Fitting a helical minibinder to an archaeal nucleotidyltransferase

A protein surface that mixes oily side chains with charged ones poses a double problem: a partner has to shield the first kind from water while leaving the second either wet or suitably paired. This largely helical site on an archaeal nucleotidyltransferase is such a surface, and the binder meets it with 67 residues folded into two helices. All structures and binding effects here are computed, not measured.

Target sequence: MGRTALTYRQRLQLELDKWRKFKKALLKDEKEVFESLVGHAYRYAHAASMYPERDSFDLFIMSSLLSHEERLRALERELKVGMRVDARLAP

Starting binder: MSLEEIRRELEDIEEGNKILLEMLEEYVERSGEMSPEDRFFFREIGRVMEWVRRLFRLLIEVERRLS

Each variant is built on and compared with the reference, the best design so far, which changes only when a variant beats it.

Binder Met1, in a loop at the start of the chain, rests against target Glu78. Before I put M1I on the order sheet, is it expected to hurt binding?

Prediction: No, it is essentially neutral. Isoleucine touches the same glutamate, so one nonpolar side chain seems to stand in for another. The starting design remains the reference.

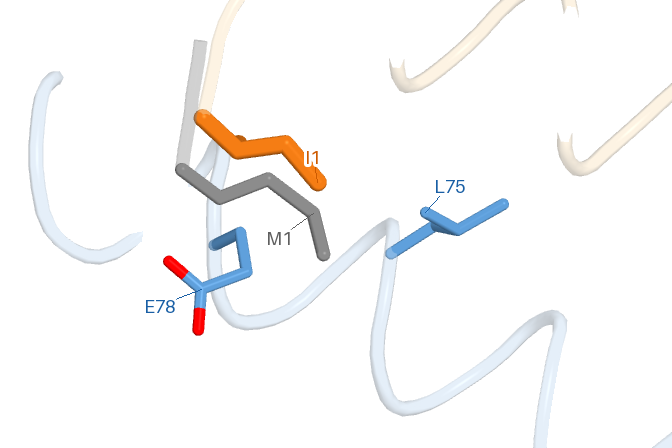
M1I beside target Leu75 and Glu78, with the old side chain gray, the new one orange and target residues blue. Dashes in these pictures mark polar contacts in a single prediction; only those that persist from model to model count as bonds in the text.

Asn17, in the binder's first helix, hydrogen-bonds to target His68. Is it correct to say that N17Y outperforms the reference?

Prediction: No, performance is on par. Tyrosine lies against target Leu65 and His68, and that packing may offset the lost hydrogen bond.

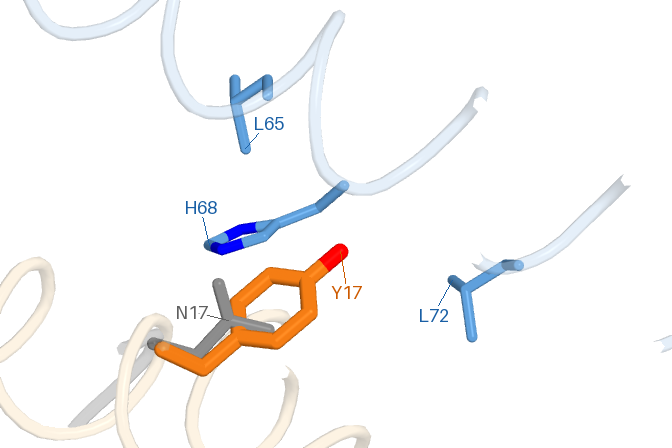
N17Y with target Leu65, His68 and Leu72.

In the first helix, binder Ile13 contacts target His68, Arg71 and Leu72, while binder Leu20 meets target Leu37, Phe60 and Ser64. Is a variant with I13N and L20Q predicted to bind better or worse?

Prediction: Far worse. The binder can no longer be placed reliably on the target. Burying polar amides in place of hydrocarbon is probably costly, though the two effects cannot be separated.

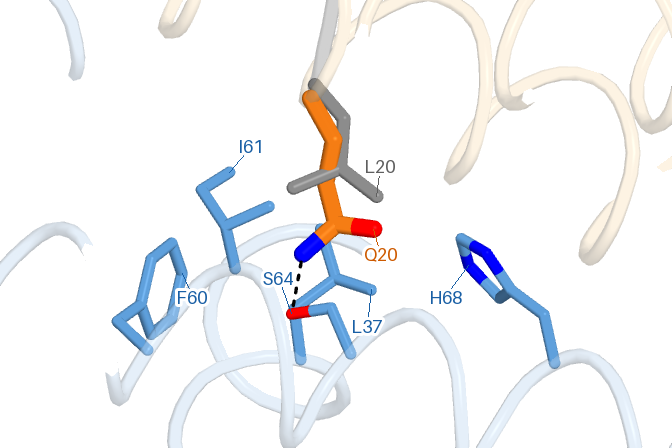
L20Q with target Leu37, Phe60, Ile61, Ser64 and His68.

Phe41 and Val48, in the binder's second helix, make no consistent contact with the target. Does F41L together with V48S represent an improvement?

Prediction: Yes, a large one, and both substitutions enter the reference. Leu41 settles against target Asp58 and Ile61, while Ser48 only grazes target Leu65, His68 and Leu72. Contacts shift elsewhere too: binder Ile19 gains target Phe22, and binder Phe56 leaves target Leu72. The smaller side chains may let the helices seat better, but this variant alone cannot say which matters.

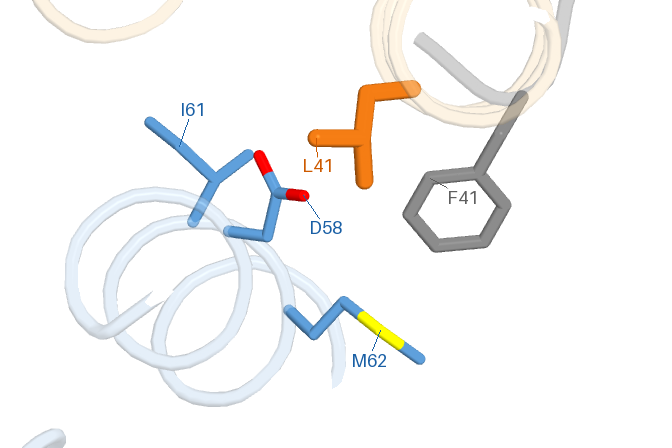
F41L with target Asp58, Ile61 and Met62, the old binder laid onto the new pose.

Binder Met1 now touches target Leu75, and binder Ile13 still meets target His68, Arg71 and Leu72. Could you advise me whether M1S with I13V weakens or strengthens the modelled grip?

Prediction: Neither, the grip is essentially unchanged. Ser1 finds no lasting partner, but Val13 keeps all three. Valine, also branched and nonpolar, apparently does isoleucine's job, and the terminal contact looks dispensable.

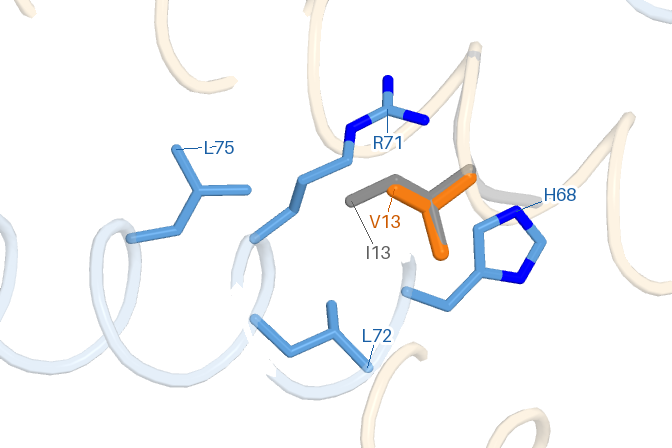
I13V with target His68, Arg71, Leu72 and Leu75.

Binder Met23, in the first helix, nestles among target Trp19, Phe22, Phe34, Phe57 and Phe60, while binder Ile13 lies against target His68, Arg71 and Leu72. Before I order I13A with M23F, should I expect binding to suffer?

Prediction: Yes, severely. Ala13 scarcely reaches target His68 and Leu72, and Phe23 keeps the aromatic partners except Phe34. The salt bridge from binder Asp12 to target Arg71 disappears, as does the hydrogen bond from binder Trp51 to target Glu76. Alanine may leave a gap, the rigid ring may fit less well than flexible methionine, or both.

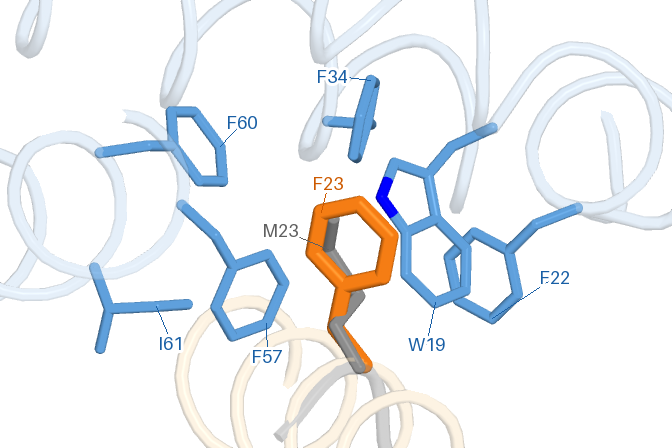
M23F among target Trp19, Phe22, Phe34, Phe57 and Phe60.

Binder Ser48 brushes target Leu65, His68 and Leu72. Is it correct to say that S48V, restoring the original residue, outperforms the reference?

Prediction: No, the two are on par, so Ser48 stays. Valine skims the same residues, binder Arg47 gains a salt bridge to target Glu69, and binder Asn17 loses its hydrogen bond to target His68. Since this variant differs from the start only by F41L, the earlier gain can be traced to Leu41.

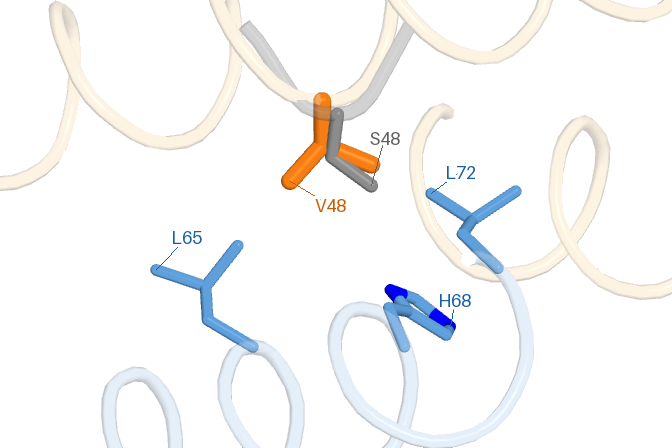
S48V with target Leu65, His68 and Leu72.

Binder Leu20 now sits among target Leu37, Ile61, Ser64 and Leu65. I'm deciding whether to order L20F: is it expected to bind better or worse than the reference?

Prediction: Much worse, with no trustworthy bound arrangement to inspect. Phenylalanine is still hydrophobic, so its bulk or flat shape is the likely trouble. Taken with the variant containing L20Q, this suggests a pocket that selects for shape and perhaps for nonpolar character too.

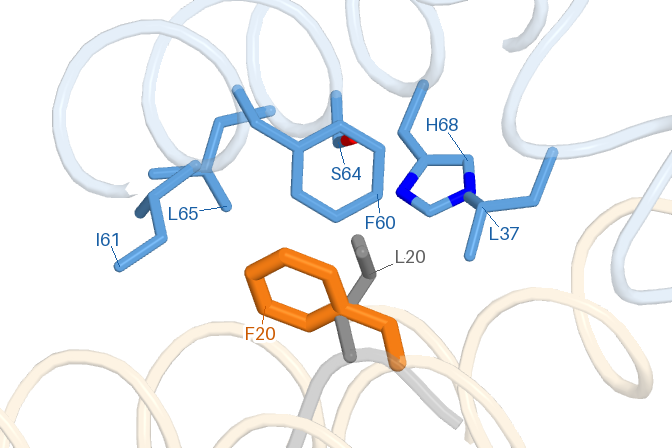
L20F with target Leu37, Phe60, Ile61, Ser64 and Leu65.

Binder Leu3, early in the first helix, just reaches target Leu79, and binder Ile13 presses against target His68, Arg71 and Leu72. Does L3W with I13Y represent an improvement?

Prediction: No, a large regression, and the binder's position becomes uncertain. Tyrosine may crowd a space that accepts isoleucine or valine, although the tryptophan could also contribute.

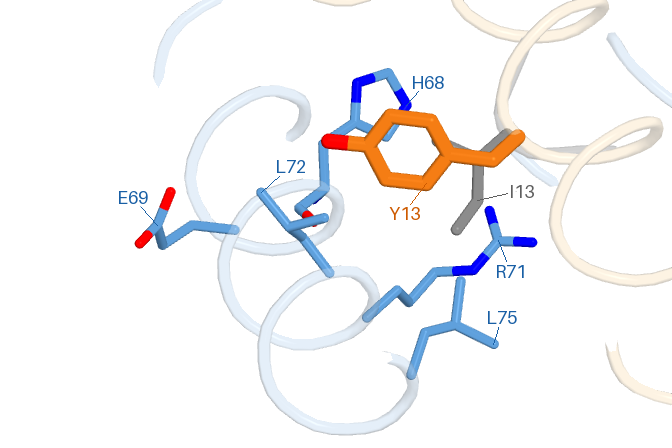
I13Y with target His68, Glu69, Arg71, Leu72 and Leu75.

Binder Glu15, in the first helix, touches target Val33 and lies near the similarly charged target Glu30. Could you tell me whether E15T weakens or strengthens the computed grip?

Prediction: It strengthens it, and E15T joins the reference. Thr15 contacts both Glu30 and Val33. Removing the repulsion between neighboring carboxylates probably explains the gain, which comes despite loss of the salt bridge between binder Asp12 and target Arg71.

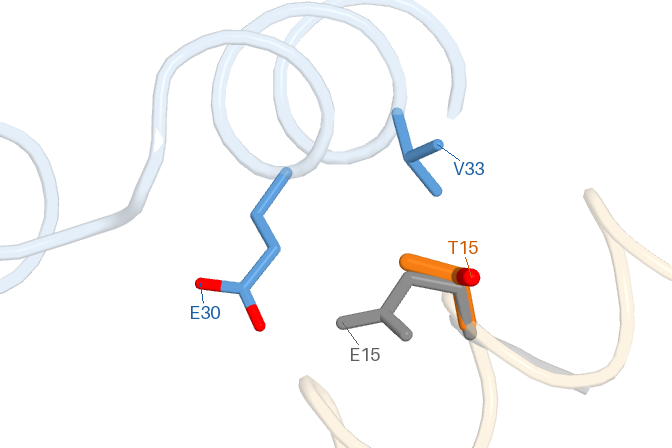
E15T with target Glu30 and Val33.

Binder Glu9, in the first helix, forms a salt bridge with target Arg71 and touches target Leu75. Before E9P goes on the order sheet, is it predicted to hurt binding?

Prediction: No, it is about neutral. Pro9 keeps Leu75 but gives up the salt bridge. Binder Met1 moves from target Leu75 to Glu78, and binder Glu61 and Arg65 leave target Met83. Proline usually disturbs a helix, and the contacts do not explain its tolerance here.

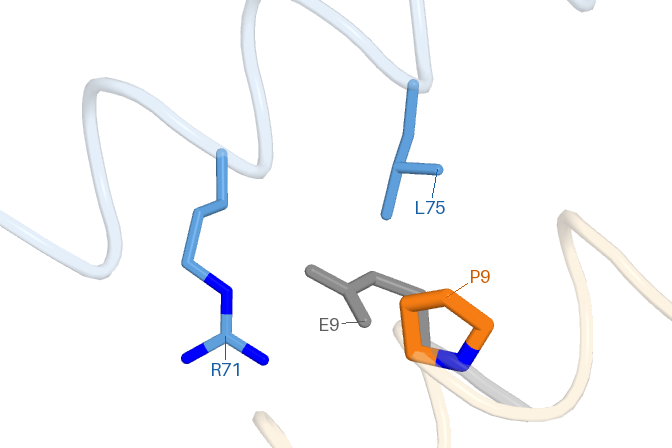
E9P with target Arg71 and Leu75.

Binder Lys18, also in the first helix, pairs its charge with target Glu30. Is it fair to say that K18E outperforms the reference?

Prediction: No, they perform alike. Glu18 has no stable contact with the target. It may turn toward water and avoid repulsion, and the original salt bridge apparently adds little.

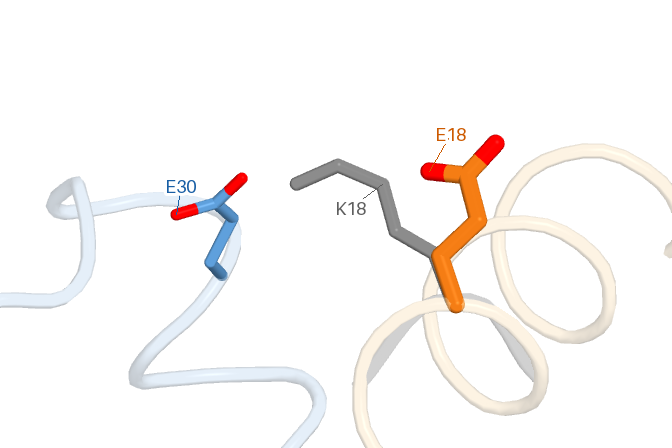
K18E with target Glu30.

Ile6, in the binder's first helix, leans on target Leu75 and Leu79. If I order I6W, should I expect better or worse binding?

Prediction: Neither, it is about the same. Tryptophan keeps both leucines and adds target Glu78, while binder Met1 loses target Leu75. This end of the interface seems to have room for bulk without rewarding it.

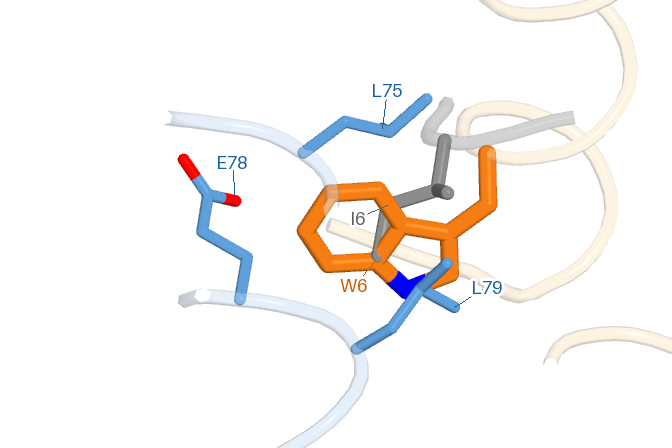
I6W with target Leu75, Glu78 and Leu79.

In the second helix, binder Glu37 grazes target Asp58, while binder Trp51 covers target Glu69, Leu72 and Arg73 and hydrogen-bonds to target Glu76. Does E37S with W51N represent an improvement?

Prediction: No, it is neither better nor worse. Asn51 retains only faint contact with Glu69 and Leu72, and binder Leu55 loses target Leu79. However, Ser37 hydrogen-bonds to Asp58 and binder Arg54 forms a salt bridge with Glu76, so gains and losses may cancel.

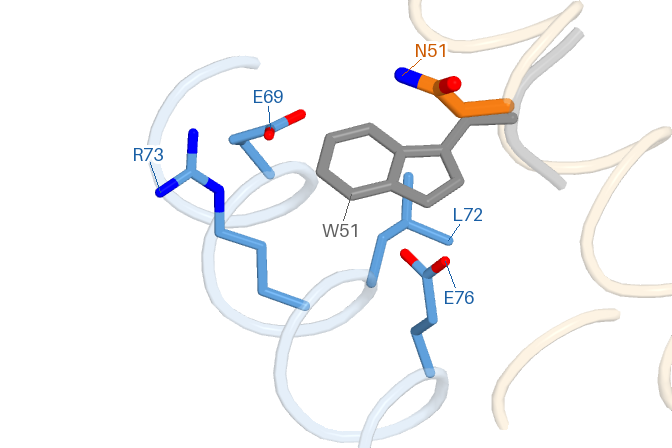
W51N with target Glu69, Leu72, Arg73 and Glu76.

Binder Leu55, in the second helix, contacts target Leu72, Glu76 and Leu79. Could you advise me whether L55H weakens or strengthens the predicted grip?

Prediction: Neither, it is much the same. Histidine meets target Leu72, Leu75 and Glu76 and hydrogen-bonds to the backbone of Leu72, which may pay for placing a polar ring there. Binder Ile45 gains target Ile61, while binder Trp51 loses its hydrogen bond to target Glu76.

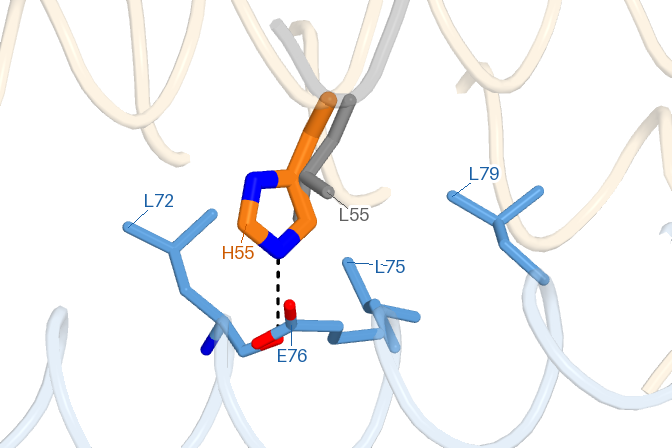
L55H with target Leu72, Leu75, Glu76 and Leu79.

Binder Ile13 remains against target His68, Arg71 and Leu72. Before I order I13P, tell me: does it hurt modelled binding?

Prediction: Yes, binding suffers greatly, and no convincing complex emerges. Proline lacks both isoleucine's reach and the backbone hydrogen that a helix uses for bonding. Given that E9P is tolerated, the likely cause is lost packing or distortion at this particular spot.

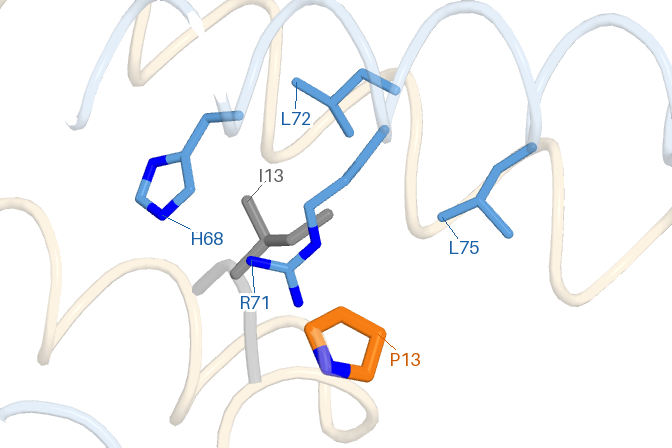
I13P with target His68, Arg71, Leu72 and Leu75, the variant laid onto the earlier design's pose.

The best design overall carries E15T, F41L and V48S. It is predicted to bind far better than the start, with a confidently modelled interface.

Final binder: MSLEEIRRELEDIETGNKILLEMLEEYVERSGEMSPEDRFLFREIGRSMEWVRRLFRLLIEVERRLS

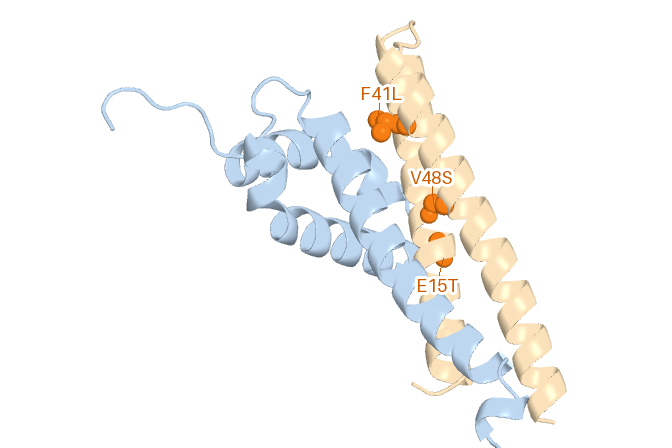
The final complex, with the target pale blue, the binder pale orange and the side chains changed by E15T, F41L and V48S as orange spheres.

What does this target want from a binder? The predictions favor closely fitted nonpolar side chains along the first helix: isoleucine or valine at binder position 13 against target His68, Arg71 and Leu72, and leucine at 20 against target Leu37, Ile61 and Leu65. Binder Ile19 and Met23 cover the target's aromatic cluster, although neither is tested alone. On the second helix, leucine is favored over phenylalanine at 41, beside target Asp58 and Ile61. Near target Glu30, neutral threonine is favored at binder position 15.

Binder positions 1, 6, 9, 17, 18, 37, 48, 51 and 55 tolerate the substitutions tried, even where a salt bridge or hydrogen bond is lost. The predictions argue against glutamate at 15, phenylalanine at 20 and proline at 13. Less certainly, because the evidence comes from paired substitutions, they also disfavor polar residues at 13 and 20, very small or bulky ones at 13, and phenylalanine at 23.